A tryptophan lies on a loop of the target, close to a proline and a phenylalanine, offering a broad nonpolar surface to an approaching helix. The target is a DUF1905 domain-containing protein from Bacteroidota, and the sequence used may be a single domain of it. The binder was a helical minibinder of 75 residues.

Target: MTEERLLTDKTAVLEKFRGKGGWTFVRLPEIAPKKNSPFGWVRVRGTIDHYKIRSYHLQSMGNGMLFLPVKAGIRNTLKKQAGDIVRIILYEDNTPTEIPEELKHCLQDVPGVYEAFLSYSNGEKKTLINWIYTAKTDKTKVERIVKTINEIHQKIK

Starting binder: MNYFEKTFEELKRKLAKLSKKNRILFRDDFETLEELLEDVKSGDGDEEDKFNLDFVFRQFYREIERMAEEEKKEQ

Predicted structure:
């Protein structure tokens, strides 16, 4: 079962960054940055008023404080702008990257490679999977799988 | 390849030159960066989304360069 930890439930004022193209956001000083990463970003799901969000990221303001960007599409739906109040309910989003069964079996055929692949970040895993499975032919797909296996194997020797 | 894709590929190359220890520190944050890039590529990106991605690219560039300089001093 996925553990979903409540991070915040509060009302907040929408703010706008000064400068060209500045976005609208909510400050979240109550949420601790993720440990063991340079930026401490936290993946979240939840709601802004009645608008559901998933796989959204809290970003750092450069001083370690996290904030939630509130995109124009969301603001247009909610009929809200900077200066307005919203209710923010956020949970930590721990959904793992799914690995295609074909690729999993291929990675498992070479000792240590599957475990090494699992240790990659979710983003890096997604990038490799997308690269492999956008191949136009099965031959190219297989070549990309083999290249991936060889590169991982070289790194763990 | 547009500016954002080119910049992302440049960051990947710079990250790959760091030590294994430092590459691991960036793992989850780089996942986030790629998700932001995909949001912009999906065609729904507006000027705020592009500004946000560019802001994040600058943070990554600075931190990767900082780590590269620290590794250079240790040689």
């Amino acid at each position: 079962m996925t553990e979903e930890r409540l991070l915040t439930d509060k009302t907040a004022v929408l703010e706008k960054f000064r400068g060209k193209g500045g976005w609208t956001f909510v400050r979240l000083p109550e949420i601790a940055p993720k440990k063991n990463s340079p930026f401490g970003w936290v993946r979240v799901r939840g709601t802004i008023d009645h608008y559901k969000i998933r796989s959204y990221h809290l970003q750092s303001m450069g001083n370690g404080m996290l904030f939630l960007p509130v995109k124009a599409g969301i603001r247009n739906t909610l009929k809200k702008q900077a200066g307005d109040i919203v209710r923010i309910i956020l949970y930590e989003d721990n959904t793992p990257t799914e690995i295609p069964e074909e690729l999993k079996h291929c990675l498992q055929d070479v000792p240590g490679v599957y475990e090494a692949f699992l240790s990659y970040s979710n983003g890096e895993k997604k990038t490799l999977i997308n690269w492999i499975y956008t191949a136009k032919t099965d031959k190219t797909k297989v070549e990309r799988i083999v290249k991936t296996i060889n590169e991982i194997h070289q790194k763990i020797k | 390849m547009n500016y954002f894709e080119k910049t992302f590929e440049e960051l990947k190359r710079k990250l790959a030159k760091l030590s294994k220890k430092n590459r691991i520190l960036f793992r989850d944050d780089f996942e986030t960066l790629e998700e932001l890039l995909e949001d912009v590529k999906s065609g729904d990106g507006d000027e705020e989304d592009k500004f946000n991605l560019d802001f994040v690219f600058r943070q990554f560039y600075r931190e990767i360069e900082r780590m590269a300089e620290e590794e250079k001093k240790e040689q």

At the outset, the binder's second and third helices lay across that tryptophan, Trp41, and the target's Pro38, Phe39 and Trp23. Each step applied one or more swaps to the working design, the best found up to then, and was compared with it. All structures and outcomes here were predicted by computation, and no experiment supports them.

## Step 1: D28E

The swap D28E, in the second helix, left the ranking about the same. Aspartate had formed a salt bridge with the target's Lys34, and glutamate did likewise, so the extra length apparently mattered little. The binder kept Asp28.

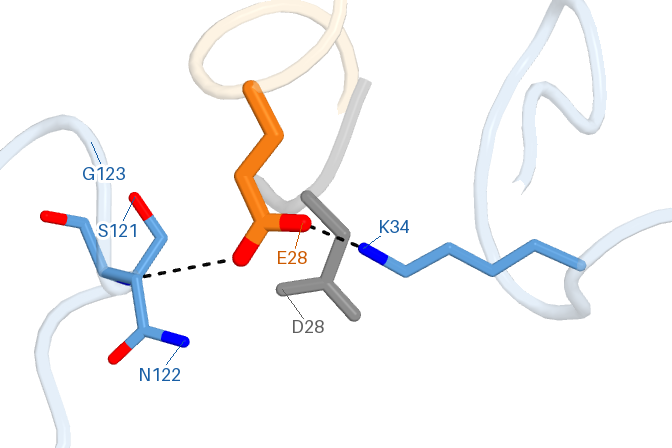
D28E near the target's Lys34 and Gly123, with the old side chain gray, the new one orange and target residues blue. Throughout, dashed lines are the polar contacts of just the one model drawn; the text counts only contacts that most of the models share.

## Step 2: E48K

With E48K, in the third helix, the design ranked worse. Glu48 had rested against the target's Trp23 and formed salt bridges with its Lys16 and Arg75. The lysine variant could not be placed reliably, plausibly because it brought a positive charge to an already positive patch. Glutamate stayed.

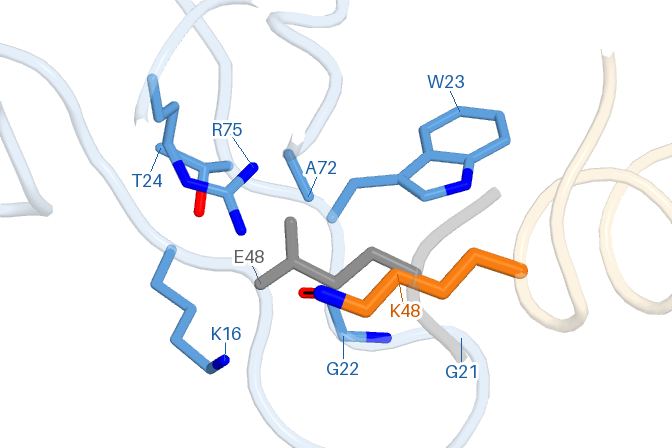
E48K with the target's Lys16, Trp23 and Arg75.

## Step 3: L33W

L33W made the modelled interface deteriorate sharply and was rejected. Leu33, in the second helix, had only grazed the target's Trp41, and with tryptophan there the binding arrangement became uncertain. The large ring may have crowded the interface or disturbed the binder's own packing.

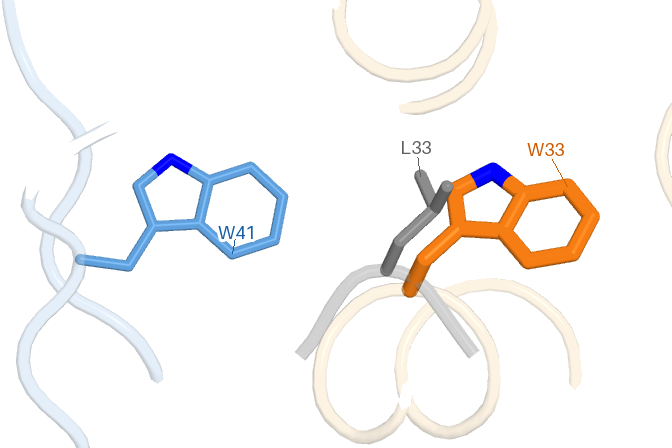
L33W beside the target's Trp41.

## Step 4: D28P

The ranking hardly moved with D28P. Proline gave up the salt bridge to the target's Lys34 and made no lasting contact of its own. Together with the glutamate result, this suggested that the bridge contributed little. The swap was not retained.

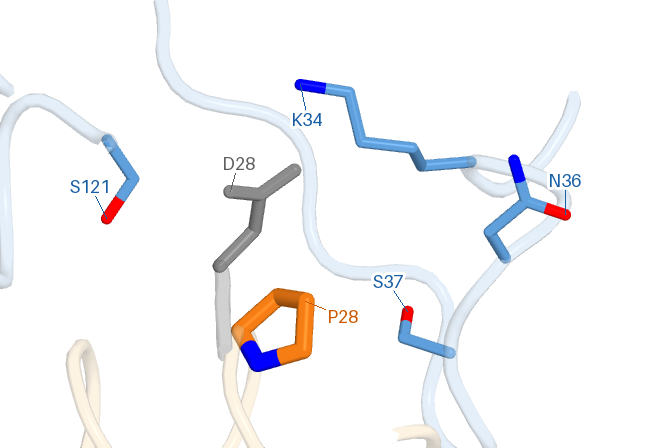
D28P near the target's Lys34, Asn36 and Ser37.

## Step 5: D46E

D46E made no appreciable difference to the modelled interface. In the loop before the binder's third helix, either acid merely brushed the target's Ala72, so the longer reach found no new partner. Asp46 remained.

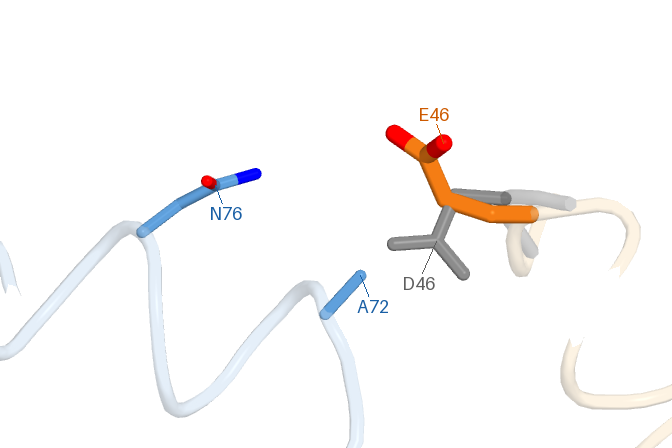
D46E with the target's Ala72 and Asn76.

## Step 6: Q59L

After Q59L, the design ranked much as before. The binder's Gln59, in the third helix, had lain against the target's Phe39, and leucine took over that contact. A nonpolar side chain offered no evident advantage beside the ring, and glutamine was kept.

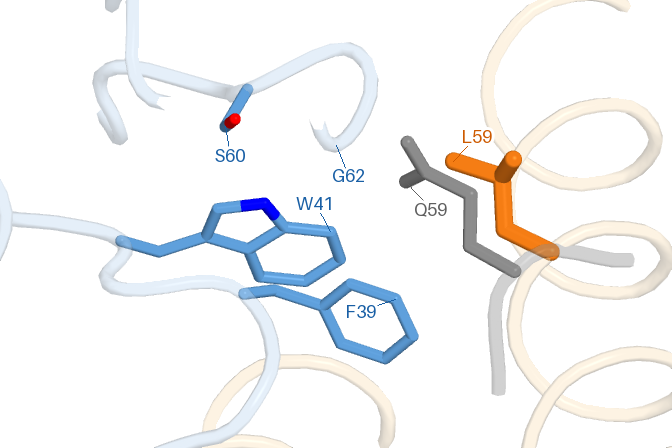
Q59L near the target's Phe39 and Trp41.

## Step 7: T32G

The modelled interface improved with T32G. Thr32, in the second helix, had pressed against the target's Trp41 and His57 and hydrogen-bonded to the histidine, whereas glycine scarcely reached either. Elsewhere, the binder's Asp46 settled against the target's Ala72, and Glu48 gained a hydrogen bond to the backbone of the target's Thr24. Removing the side chain may have let the binder seat more comfortably. Gly32 entered the working design.

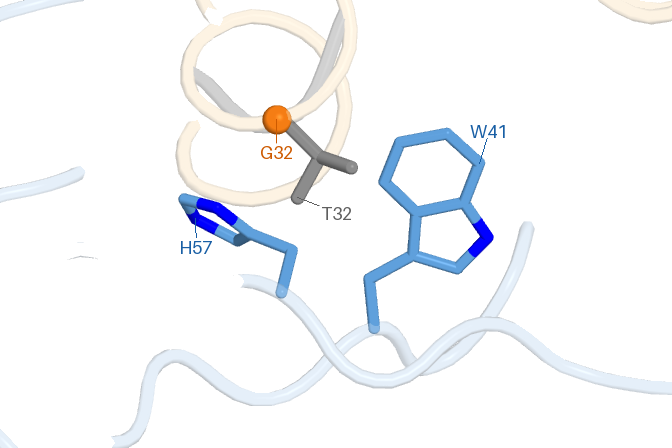
T32G with the target's Trp41 and His57, the old binder superimposed on the new pose.

## Step 8: E63W

E63W ranked level with the working design. Glu63, in the third helix, had touched the target's Phe39, and tryptophan covered Pro38 as well. The binder's Met67 lost its contact with that proline, however, while Glu31 reached the target's Gly123. Gains and losses may have cancelled, and the swap was set aside.

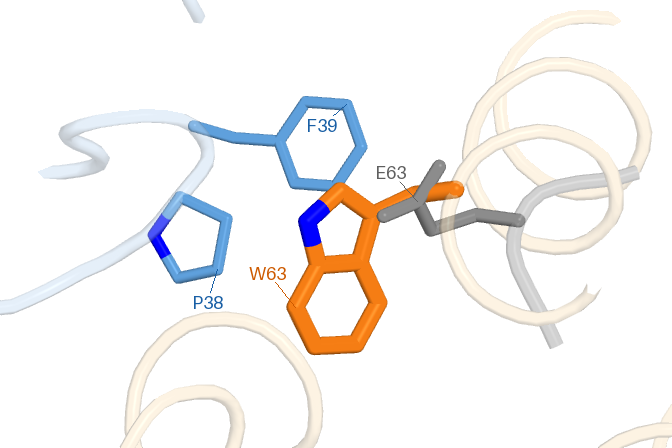
E63W beside the target's Pro38 and Phe39.

## Step 9: N52Y

The modelled interaction got weaker with N52Y. Asn52, in the third helix, had hydrogen-bonded to the backbone of the target's Gly21 and lain against Gly22 and Trp23. Tyrosine exchanged the glycine contacts for the target's Phe67, Pro69 and Gln59, hydrogen-bonding to the last. This wider footprint does not explain the decline, although a compact amide may simply fit better. Asparagine stayed.

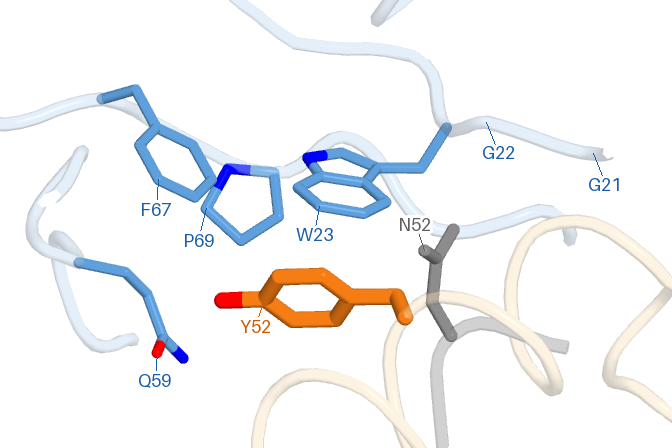
N52Y among the target's Gly21, Trp23, Gln59, Phe67 and Pro69.

## Step 10: G32S

G32S ranked worse. Serine restored the packing against the target's Trp41 and His57 that glycine had largely given up, and the binder's Asn52 gained a hydrogen bond to the target's Gln59. Since both serine and threonine trailed glycine, even a small side chain seemed to obstruct this spot. Gly32 was retained.

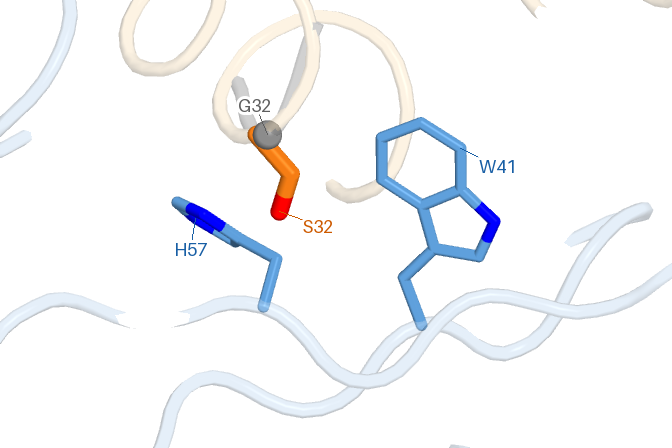
G32S with the target's Trp41 and His57, the old binder overlaid on the new pose.

## Step 11: E31Q

Under E31Q, the modelled interaction held steady. Glu31, in the second helix, had formed a salt bridge with the target's Arg43 and touched His57, while glutamine lay against Asn122 instead. The charge appeared dispensable, but the swap was not adopted.

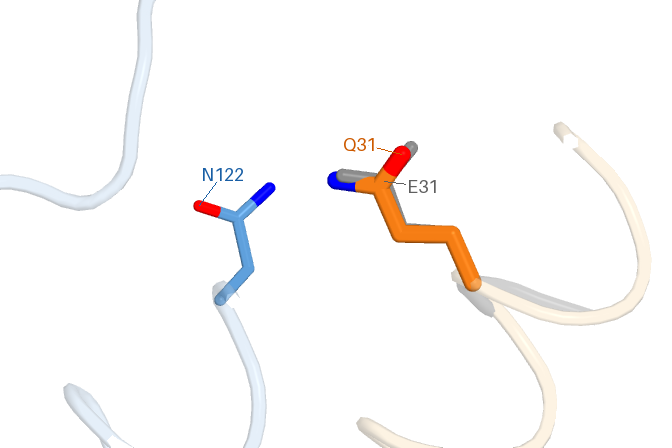
E31Q near the target's Asn122, with the old binder aligned to the new pose.

## Step 12: F26Q

The design ranked far worse after F26Q, which was discarded. Phe26, in the second helix, had covered the target's Pro38 and Phe39, and the glutamine variant found no dependable placement. A polar amide was probably a poor substitute against these nonpolar rings.

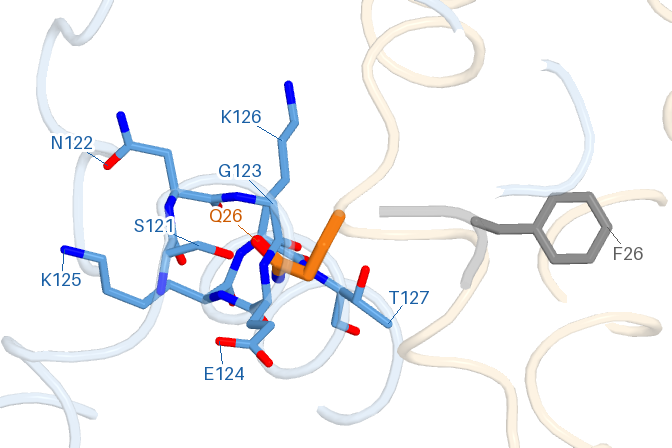
F26Q with the target's Ser121 to Thr127, the variant superimposed on the earlier design's pose.

## Step 13: E34Q

E34Q made the modelled interaction stronger and joined the working design. The binder's Glu34, in the second helix, had only skimmed the target's Lys126, and glutamine held no consistent contact, so the local contacts do not account for the gain. Farther away, the binder's Glu48 packed against the target's Lys16 and Arg75, and Asp49 formed a salt bridge with that arginine.

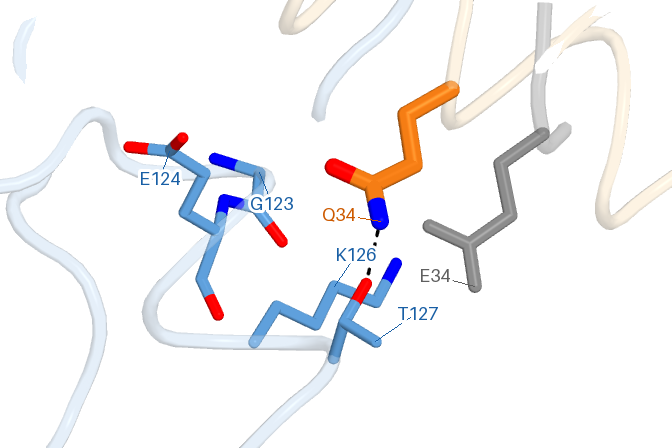
E34Q near the target's Gly123, Glu124, Lys126 and Thr127.

## Step 14: N52A/F60V

With N52A/F60V, both in the third helix, the modelled interface deteriorated greatly. Alanine still touched the target's Trp23 but lost asparagine's hydrogen bond to the target's Gln59. Valine met Phe39 but, unlike phenylalanine, fell short of Trp41. The smaller side chains probably left the interface underfilled, though their effects could not be separated. Neither was kept.

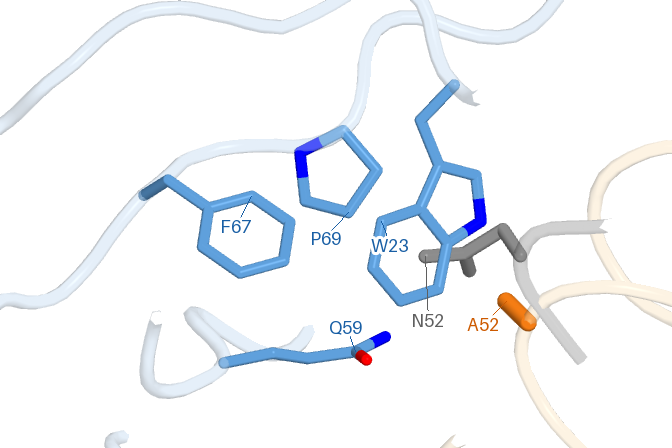
N52A with the target's Trp23, Gln59, Phe67 and Pro69.

## Step 15: E48Q

E48Q left the ranking essentially unchanged. Glutamine lost the salt bridges to the target's Lys16 and Arg75, yet still packed against both and Trp23, kept the hydrogen bonds to Thr24 and formed one to Arg75. Given the earlier lysine result, this site seemed to accept a neutral or acidic hydrogen-bonding group but not a positive one. Glu48 remained.

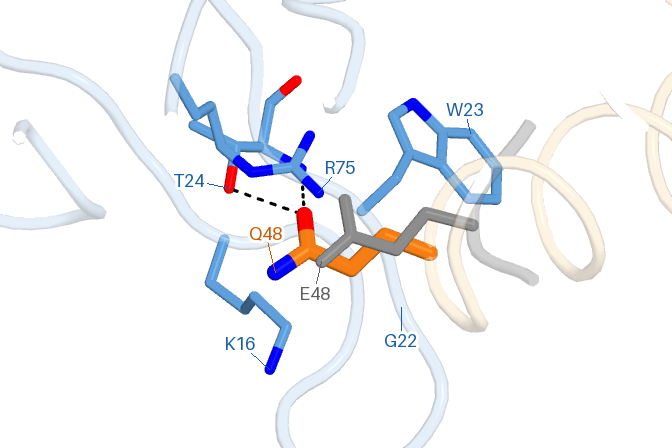
E48Q among the target's Lys16, Trp23, Thr24 and Arg75.

## Step 16: L25W/E63D

The modelled interaction got much stronger with L25W/E63D. In the second helix, Leu25 had touched only the target's Pro38, whereas tryptophan spread across Asn36, Ser37 and Pro38. Asp63 met the target's Phe39 as glutamate had. The binder's Asp29 also gained hydrogen bonds to the backbone of the target's Gly40 and Trp41, although Phe26 lost contact with Phe39, and the binder's Asp39 with the target's Lys71. A broad ring plausibly suited this loop, but neither swap was tested alone. Both were carried forward.

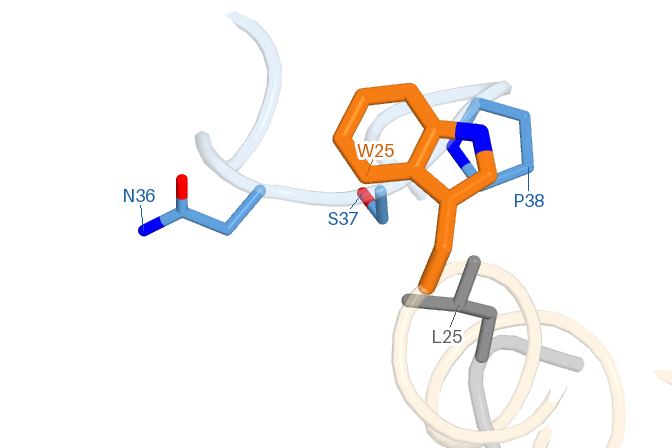
L25W beside the target's Asn36, Ser37 and Pro38.

## Step 17: V56E/R62T

V56E/R62T, in the third helix, ranked far worse and was dropped. Glutamate touched the target's Trp41 and Gln59 as valine had, and neither residue at position 62 engaged the target steadily. The binder shifted, and its Phe55 came away from the target's Phe17 and Phe67. A longer, charged side chain beside Trp41 was a plausible cause, though R62T may have contributed.

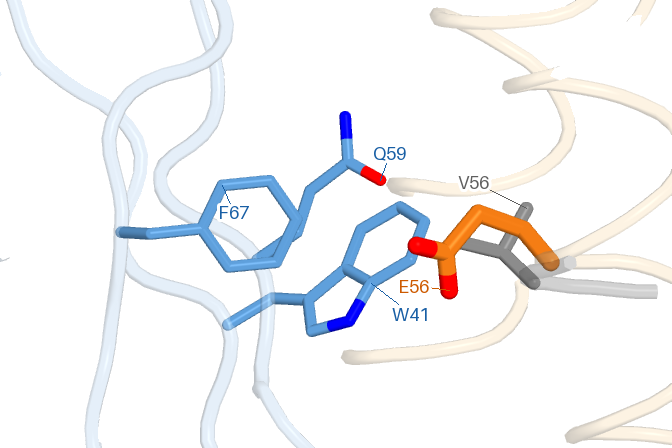
V56E with the target's Trp41, Gln59 and Phe67.

## Step 18: W25Y/F26M

The modelled interface was about as good with W25Y/F26M as without. Tyrosine spanned the target's Asn36, Ser37 and Pro38 like tryptophan, and methionine replaced phenylalanine against Pro38. Preserving an aromatic ring and a nonpolar neighbor apparently sufficed. The working design kept Trp25 and Phe26.

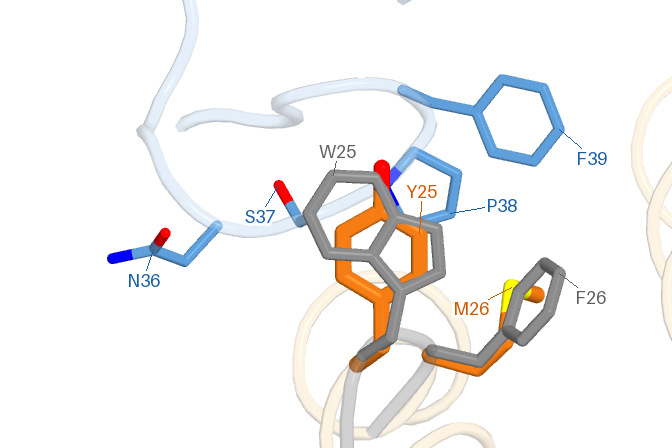
W25Y/F26M along the target's Asn36, Ser37, Pro38 and Phe39.

## Step 19: V56L

V56L left the modelled interaction much weaker and was rejected. Leucine kept valine's contact with the target's Trp41 but not with its Gln59. Nearby, the binder's Leu36 parted from Trp41, Phe55 left the target's Phe17, and Asn52 lost its hydrogen bond to the target's Gln59. As leucine and glutamate are both longer than valine, limited room could explain both results.

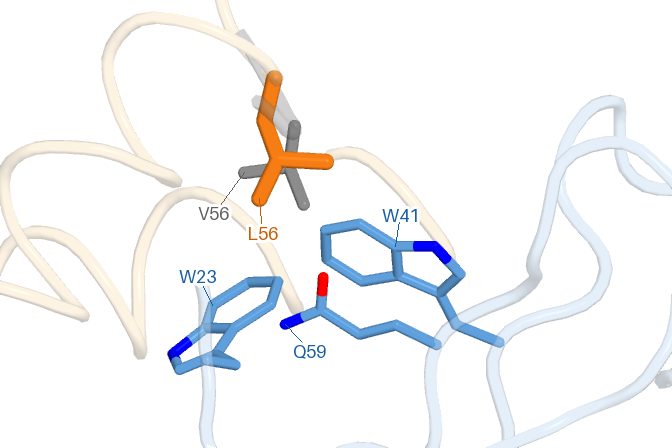
V56L among the target's Trp23, Trp41 and Gln59.

## What the predictions favor

The best design overall carried L25W/T32G/E34Q/E63D. It ranked far better than the starting binder, and its interface was predicted with confidence.

Final binder: MNYFEKTFEELKRKLAKLSKKNRIWFRDDFEGLQELLEDVKSGDGDEEDKFNLDFVFRQFYRDIERMAEEEKKEQ

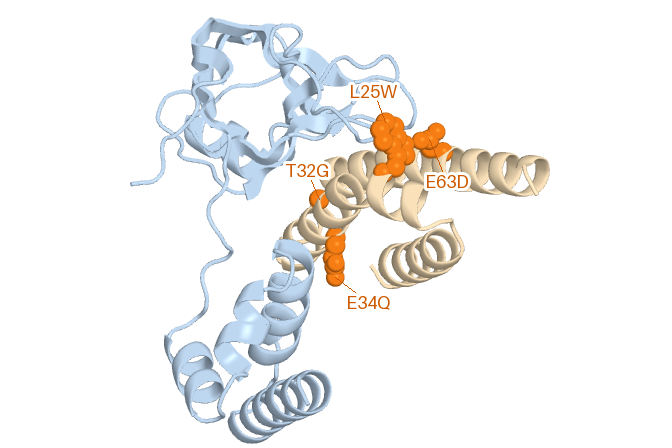
The final complex, with the target pale blue, the binder pale orange and side chains that differ from the start as orange spheres.

The predictions favor close cover of the target's loop from Asn36 to Trp41. That means an aromatic residue at binder position 25, a nonpolar one at 26, and aspartate at 29 to hydrogen-bond with the loop's backbone. Around the target's Trp41, they favor glycine at 32, valine at 56 and the original Leu33 and Phe60, although the last was changed only in a pair.

Near the target's Trp23, they favor asparagine at binder position 52 and glutamate or glutamine at 48, facing the target's Lys16 and Arg75. The binder's Phe55, never varied, lay against the target's Phe17, Trp23 and Phe67. Glutamine was preferred at 34 and, in the final model, hydrogen-bonded to the target's Thr127. Binder positions 28, 31, 46, 59 and 63 tolerated the swaps tried.

The changes to avoid, on this computed evidence, are added bulk at binder positions 32, 33, 52 or 56, a polar amide at 26, a positive charge at 48, and shrinking 52 and 60 together.